The target is the plasmid maintenance system killer protein from the Terrabacteria group: MRFKDRDIEAFWLDSSRFIPRRVPPELRRSLFRKLQMLDAAEASGSLNDLRVPPSNRLERLSGDRAGCYSIRVNRQWRLCFLWTKHGIEGVELVDYH

The starting antibody Fv, numbered sequentially along each chain, is: VH: EVKLDETGGGLVQPGRPMKLSCVASGFTFSDAWMNWVRQSPEKGLEWVAQIDLEEDGGETYYSDSVKGRFTISRDDSKSSVYLQMNNLRVEDMGIYYCTGEGDYIEYWGQGTSVTVSS VL: DVVMTQTPLSLPVSLGDQASISCRSSQSLSGFFEVAELRWYLQKPGQSPKVLIYKTSNRASGVPDRFSGSGSGTDFTLKISRVEAEDLGVYFCSQDDHEPTTFGGGTKLEIK

Co-folded model of the target and the binder:
């Protein structure tokens, strides 16, 4: 999967060494688990796999991110991404308040 | 056959504590986030608290009206969610519902009545 | 907090009539998401609310197709094409696009 945010990409590649400053340490495990879910859905080719657990709140976005999808990390943060024929692209951590 | 069974309501004096319990069955409890919602004649339906999945960090959220007084918790081994209510006020009175969302289905319990009266 | 305003407060009908219930939000519900997290509930006397509609227009499992939801932005509608006796009760809307989740004040569907 391809990333828009370089800090999130670095965290995905080596979560023990790189923690995004904007993400509190208590959310590190949850953020990494959500990234693992994106990776697994890409590998299976099934966007609908992201509907489980329901707290992911898989949603299609509008406005500036029309055509993108998001899953919930917590009430402040979502992972936004494009679902393409080439896999998941443009992975971005968004403060949607 | 999903079931959410609330218990622990009753009569309580202002300023006193009360703990509500909700036991769930018929769905995968660990995959659901859980809420408490209350209903009163004056305010209607009012969201009270939410707790995320333990795998998502177990984060808790509260309405402004109950922050600092109420604590939501869950015990996945017992398929249970709890609401510890401290320093109860007359405006907290109502029917408290346990709710949960699993597999795009929203479930509501029958409710338990909380009466706050001096 | 987002205020959800329902109209009418009471809706008297004859069985077999069409009914229409309005829910208006104080803020737009679909600015970030393509589909608003707008739900409709029916509460029958002595019972808890039951979900009829989620995400504006999707019927919950077991809900008859005479129930339909529509709307966007700030204006949402629940329609019942042919009212039956089991449809009587109080209808609520709720929104979950903005924290906290908030509910409408209810619309009582009752016989004339």
């Amino acid at each position: 999967m391809r990333f828009k945010d370089r800090d999130i990409e670095a965290f995905w590649l080596d979560s023990s060494r790189f923690i995004p400053r904007r993400v509190p340490p208590e959310l590190r495990r949850s953020l990494f688990r959500k990234l693992q879910m994106l990776d697994a859905a890409e590998a299976s080719g099934s966007l609908n796999d992201l509907r489980v657990p329901p707290s992911n709140r898989l949603e299609r976005l509008s406005g500036d991110r029309a055509g993108c999808y998001s899953i919930r990390v917590n009430r402040q943060w979502r992972l936004c991404f494009l679902w393409t024929k080439h896999g998941i692209e443009g992975v971005e951590l968004v403060d949607y308040h | 056959e999903v079931k959410l069974d609330e218990t622990g309501g009753g009569l309580v004096q202002p300023g006193r504590p009360m703990k509500l319990s909700c036991v769930a069955s018929g769905f995968t409890f660990s995959d659901a986030w859980m809420n408490w919602v209350r209903q009163s004649p004056e305010k209607g339906l009012e969201w009270v608290a939410q707790i995320d999945l333990e795998e998502d960090g177990g984060e808790t959220y509260y309405s402004d009206s109950v922050k600092g007084r109420f604590t939501i918790s869950r015990d996945d081994s017992k398929s249970s969610v709890y609401l510890q209510m401290n320093n109860l006020r007359v405006e907290d009175m109502g029917i408290y519902y346990c709710t949960g969302e699993g597999d795009y289905i929203e479930y509501w319990g029958q409710g338990t009545s909380v009466t706050v009266s001096s | 907090d987002v205020v959800m305003t329902q109209t009418p407060l009471s809706l008297p009908v004859s069985l077999g009539d069409q009914a229409s219930i309005s829910c208006r939000s104080s803020q737009s519900l679909s600015g970030f998401f393509e589909v608003a997290e707008l739900r409709w509930y029916l509460q029958k006397p002595g019972q808890s609310p039951k979900v009829l509609i989620y995400k504006t227009s999707n019927r919950a499992s077991g809900v008859p197709d005479r129930f339909s939801g529509s709307g966007s932005g700030t204006d949402f509608t629940l329609k019942i094409s042919r009212v039956e006796a089991e449809d009587l009760g109080v209808y609520f809307c709720s929104q979950d696009d903005h924290e906290p989740t908030t509910f409408g004040g209810g619309t009582k569907l009752e016989i004339k």

All structures and binding effects here are computed predictions, not experimental findings.

Q: Take heavy-chain L53I/D103Q with light-chain F33V. Leu53 rests on target Ser55, Asp103 grazes target Pro54, and Phe33 covers target Glu59, Leu61, Arg78 and Tyr96. Would this mutant beat the starting design?

A: Probably not; predicted binding is far weaker, with no reliable pose. Valine may be too small to replace the ring.

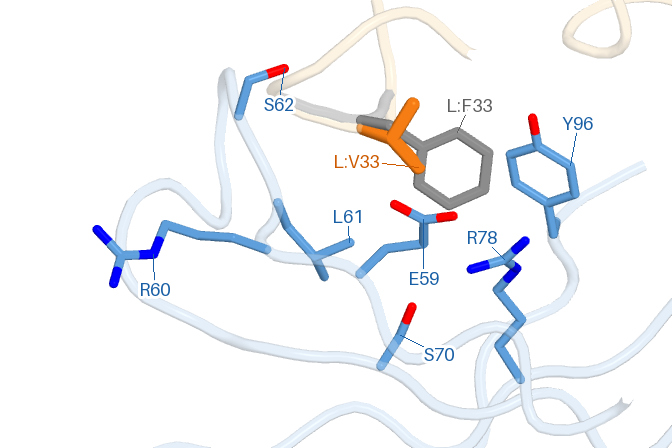
Light-chain F33V near target Leu61 and Tyr96, with the old side chain gray, the new orange and target residues blue. Each close-up shows one of several predicted models, with close polar atoms joined by dashes; the description keeps to bonds found in a majority of the models.

Q: What should we expect from heavy-chain L53H/Y104W with light-chain E99Y? Leu53 meets target Ser55, Tyr104 brushes target Arg51, and Glu99 forms a salt bridge with target Arg75.

A: Much weaker predicted binding, and no dependable placement. Removing the charge facing target Arg75 may contribute.

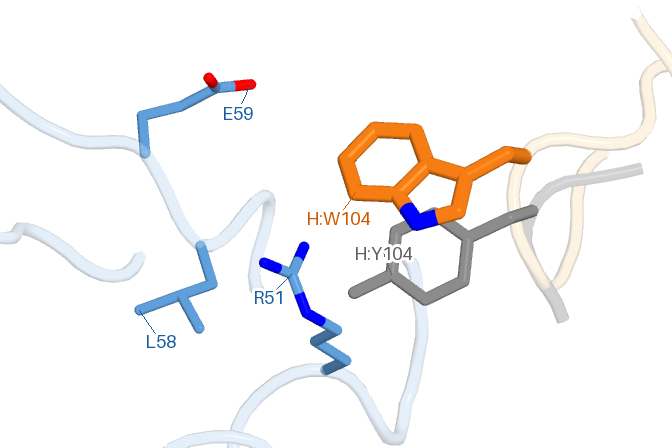
Heavy-chain Y104W, overlaid on the earlier pose, near target Arg51, Leu58 and Glu59.

Q: Is heavy-chain L53F/Y104L with light-chain S30W expected to be stronger or weaker? The old residues touch target Ser55, Arg51 (lightly) and Ser62, respectively.

A: Far weaker, the model predicts. Without a trustworthy pose, the contacts cannot say why.

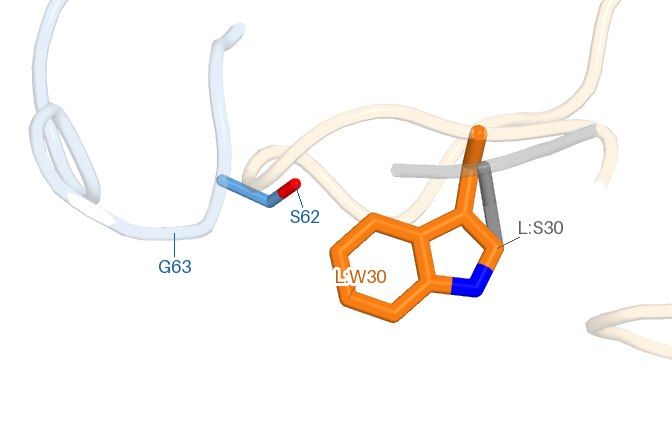
Light-chain S30W, overlaid on the earlier pose, near target Ser62 and Gly63.

Q: Consider heavy-chain D56R with light-chain F33Y/V35F/E37Q. Asp56 pairs with target Lys34, Phe33 covers the target's Leu61 patch, Val35 has no steady partner, and Glu37 sits near target Glu59. Would predicted binding improve?

A: Probably not; it is expected to fall far short, with no settled pose. Arginine may repel the target helix carrying Arg33 and Lys34.

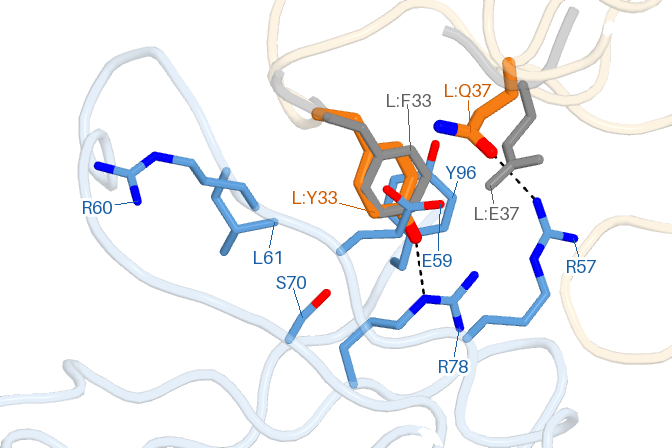
Light-chain F33Y/E37Q near target Glu59, Leu61 and Tyr96.

Q: What is the expected effect of heavy-chain W33L/Y104W with light-chain E99D? Trp33 lies against target Ser55 and Arg57, Tyr104 skims target Arg51, and Glu99 pairs with target Arg75.

A: Binding is expected to improve, so this becomes the parent sequence. Leu33 meets target Ser55 and Arg72, Trp104 grazes target Leu58, and Asp99 keeps the salt bridge while adding a contact with target His97. Heavy-chain Gln50 gains hydrogen bonds to target Arg72 and Arg75, perhaps because the smaller leucine leaves room.

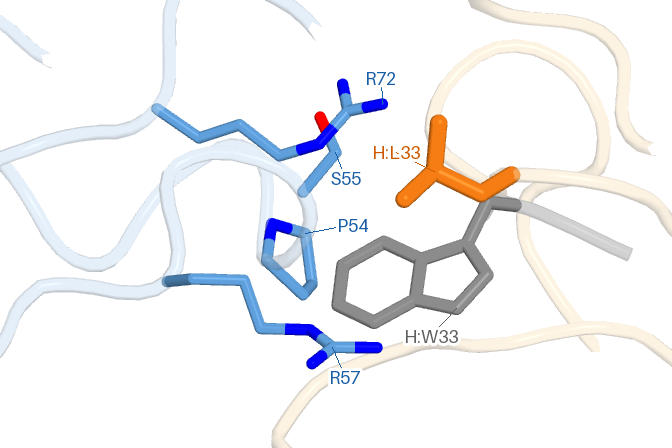
Heavy-chain W33L near target Ser55, Arg57 and Arg72.

Q: Does heavy-chain L53A/D56T with light-chain F33N strengthen or weaken modelled binding? Leu53 now meets target Pro53, Asp56 pairs with target Arg33 and Lys34, and Phe33 covers the target's Leu61 patch.

A: Predicted binding weakens greatly, and no convincing pose emerges. Giving up nonpolar bulk and salt bridges together is a plausible cause.

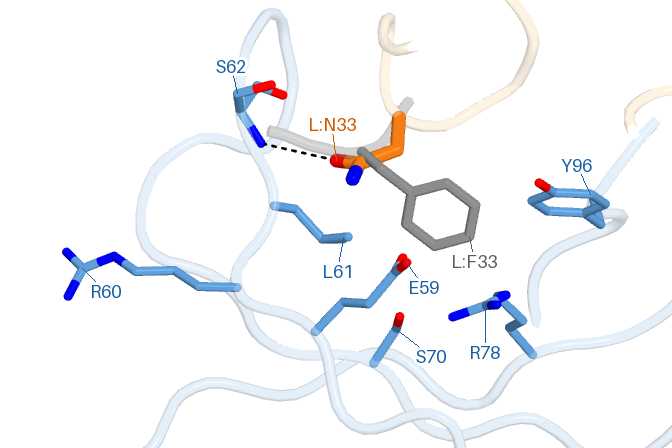
Light-chain F33N near target Leu61, Arg78 and Tyr96.

Q: Suppose we build heavy-chain G57S/E101D/G102I with light-chain E37K. The glycines brush target Arg29 and Pro54, Glu101 pairs with target Arg57, and Glu37 faces target Glu59. Would it beat the parent sequence?

A: Most likely, yes, by prediction, and these edits carry forward. Lys37 forms a salt bridge with target Glu59, Ile102 rests on target Pro54, Asp101 adds a backbone hydrogen bond to target Arg57, and Ser57 grazes target Glu26 and Leu27. Turning repulsion into attraction probably helps, though no edit is tested alone.

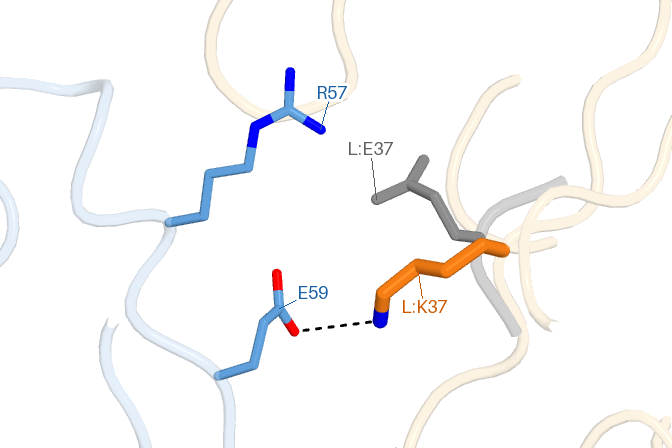
Light-chain E37K near target Arg57 and Glu59.

Q: How is heavy-chain D31L/D52E with light-chain G31K expected to affect binding? Asp31 lies on target Pro54, Asp52 pairs with target Arg72, and Gly31 skims target Ser62 and Gly63.

A: Predicted binding improves, giving a new parent sequence. Glu52 keeps the salt bridge and reaches target Asn74 and the backbone of Arg75, while Leu31 and Lys31 keep their predecessors' contacts. The acid's longer reach and a nonpolar partner for proline may both help.

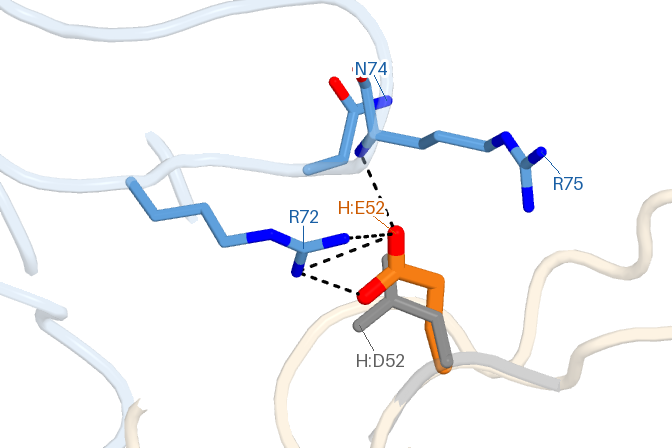
Heavy-chain D52E near target Arg72, Asn74 and Arg75.

Q: Is heavy-chain L31T/E59D/W104F with light-chain D97N predicted to be stronger or weaker? Leu31 meets target Pro54, heavy-chain Glu59 hydrogen-bonds to target Asn74, Trp104 lies on target Arg57 and bonds to target Glu59, and Asp97 brushes target His97.

A: Much weaker, as modelled. Thr31 and Phe104 still pack, but Asn97 has no steady contact and both hydrogen bonds vanish. Presumably aspartate is too short, and phenylalanine lacks tryptophan's donor.

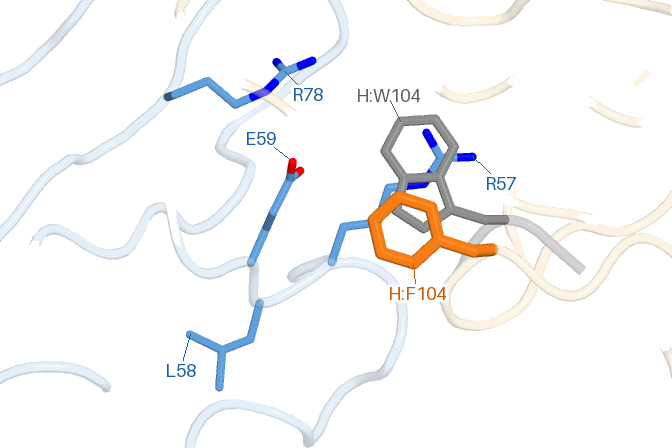
Heavy-chain W104F near target Arg57 and Glu59.

Q: Would heavy-chain I102P with light-chain S30M/E34L outdo the parent sequence? Ile102 rests on target Pro54, Ser30 bonds to target Ser62, and Glu34 holds target Arg60 by both backbone and charge.

A: Probably not; predicted binding is weaker. Pro102 only grazes the target, Met30 loses steady contact, and Leu34 moves to the target's Leu61 patch. The light-chain loop seems to slip, sacrificing backbone hydrogen bonds.

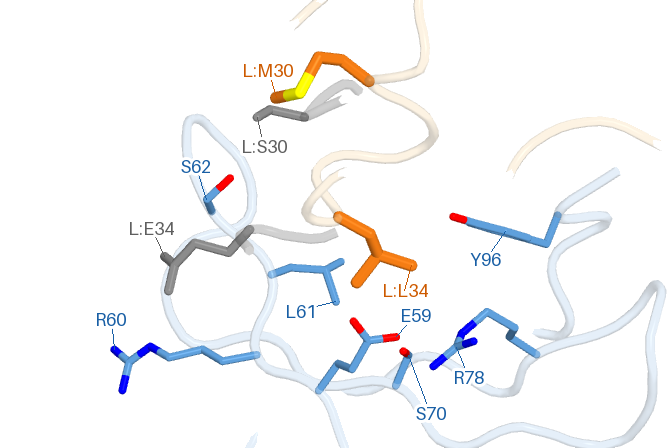
Light-chain S30M/E34L near target Arg60, Leu61 and Ser62.

Q: What do we expect of heavy-chain L33I/D101H/I102M? Leu33 lies against target Arg72, Asp101 pairs with target Arg57, and Ile102 meets target Pro54.

A: A large drop in predicted binding. Met102 keeps its contact, but Ile33 and His101 hardly reach the arginines. The lost salt bridge is a likely contributor.

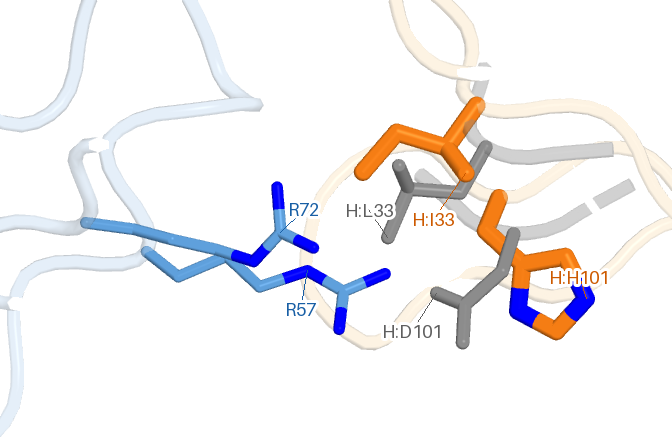
Heavy-chain L33I/D101H near target Arg57 and Arg72.

Q: Is heavy-chain E55N with light-chain S30D/F32L predicted to bind more or less tightly? Glu55 pairs with target Arg33, Ser30 and Phe32 bond to target Ser62, and Phe32 also covers target Leu61, Arg78, Cys80, Val94 and Tyr96.

A: Far less tightly, by prediction. Their backbone hydrogen bonds survive, but Asn55 loses the salt bridge and Leu32 packs only against target Tyr96. Backbone bonding apparently cannot replace side-chain fit.

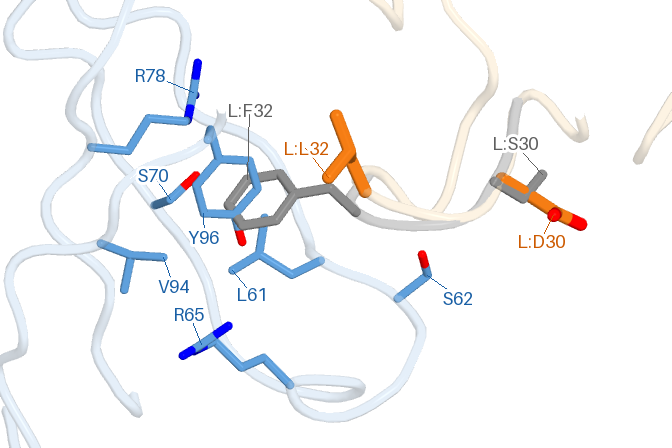
Light-chain S30D/F32L near target Ser62, Val94 and Tyr96.

Q: If we build heavy-chain D103K/W104E with light-chain D99R, does it come out ahead? Asp103 meets target Pro54, Trp104 engages target Arg57 and Glu59, and Asp99 pairs with target Arg75.

A: Probably not; it is predicted to trail badly, with no reliable pose. Arg99 could repel target Arg75, and Glu104 could repel target Glu59.

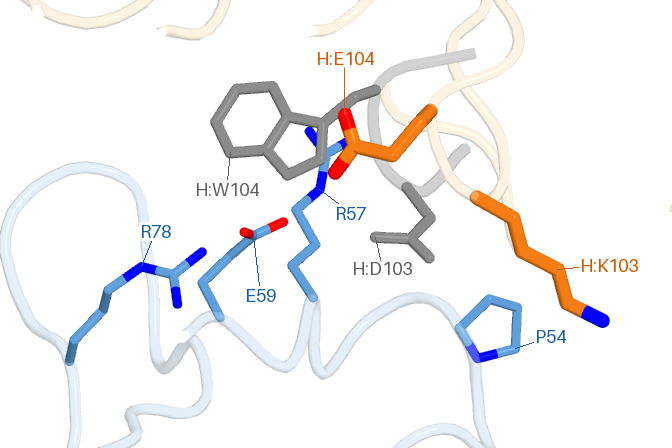
Heavy-chain D103K/W104E, overlaid on the earlier pose, near target Pro54, Arg57 and Glu59.

Q: What effect should heavy-chain L31W/D103L with light-chain F33Q/P100F have? Leu31 and Asp103 contact target Pro54, Phe33 covers the target's Leu61 patch, and Pro100 skims target Arg75.

A: Binding is expected to diminish sharply, and the pose is uncertain. Polar glutamine may suit that patch poorly, though added bulk elsewhere could also interfere.

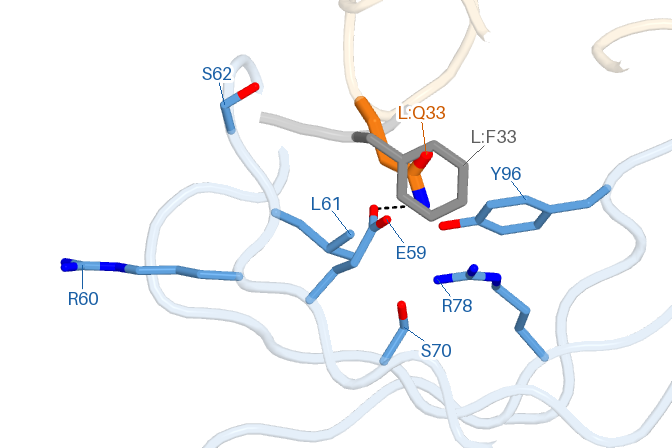
Light-chain F33Q near target Leu61, Arg78 and Tyr96.

Q: Is heavy-chain E52Q/D101W with light-chain K55H expected to be stronger or weaker? The old residues form salt bridges with target Arg72, Arg57 and Glu59, respectively.

A: Far weaker in the prediction, with no secure placement. Removing three complementary charges together is the likely reason.

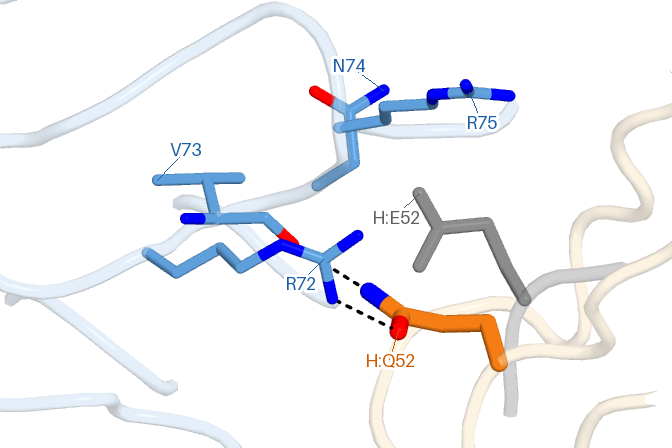
Heavy-chain E52Q near target Arg72, Asn74 and Arg75.

Q: Would heavy-chain E55Y/E59L with light-chain F32Y beat the parent sequence? Glu55 pairs with target Arg33, heavy-chain Glu59 bonds to target Asn74, and Phe32 nestles among target Leu61, Val94 and Tyr96.

A: Probably not; modelled binding is weaker. Tyr55 touches target Arg33 without a salt bridge, Leu59 trades its hydrogen bond for packing against target Glu26 and Leu27, and Tyr32 packs only against target Tyr96. Its hydroxyl may not fit that largely nonpolar site.

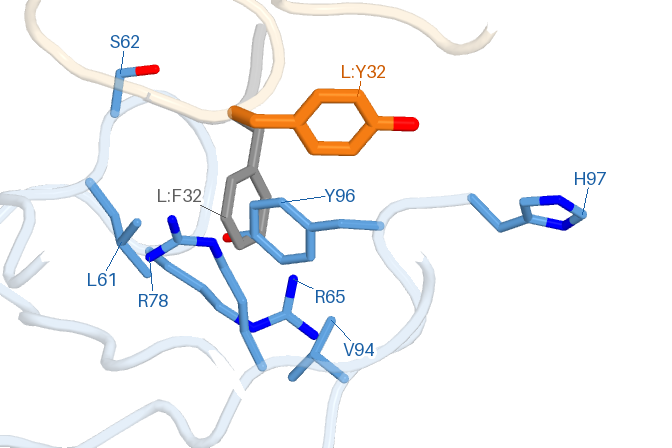
Light-chain F32Y near target Leu61, Val94 and Tyr96.

The best design overall carries heavy-chain D31L/W33L/D52E/G57S/E101D/G102I/Y104W and light-chain G31K/E37K/E99D. It has a confidently modelled interface and is predicted to bind far better than the start: VH: EVKLDETGGGLVQPGRPMKLSCVASGFTFSLALMNWVRQSPEKGLEWVAQIELEEDSGETYYSDSVKGRFTISRDDSKSSVYLQMNNLRVEDMGIYYCTGDIDWIEYWGQGTSVTVSS VL: DVVMTQTPLSLPVSLGDQASISCRSSQSLSKFFEVAKLRWYLQKPGQSPKVLIYKTSNRASGVPDRFSGSGSGTDFTLKISRVEAEDLGVYFCSQDDHDPTTFGGGTKLEIK

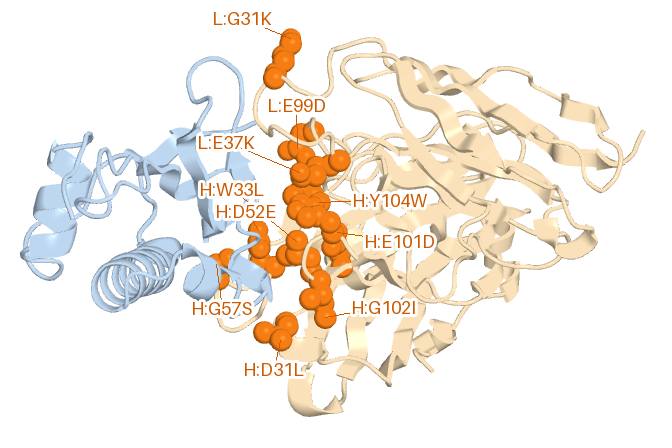
The final complex, with the target pale blue, the binder pale orange and side chains that differ from the start as orange spheres.

So what does this target want? Because edits always come in groups, each preference is an inference. The predictions favor acids facing its arginines: heavy-chain Glu52 at target Arg72, heavy-chain Glu55 and Asp56 at target Arg33, heavy-chain Asp101 at target Arg57, and light-chain Glu34 and Asp99 at target Arg60 and Arg75. Target Glu59 instead suits light-chain Lys37 and Lys55, plus a hydrogen bond from heavy-chain Trp104.

They also favor phenylalanines at light-chain 32 and 33 over target Leu61 and Tyr96, aliphatic side chains at heavy-chain 31 and 102 against target Pro54, and leucine at heavy-chain 33. They argue against shrinking those rings or making them polar, neutralizing or reversing paired charges, and disturbing the light-chain backbone bonds to target Arg60 and Ser62.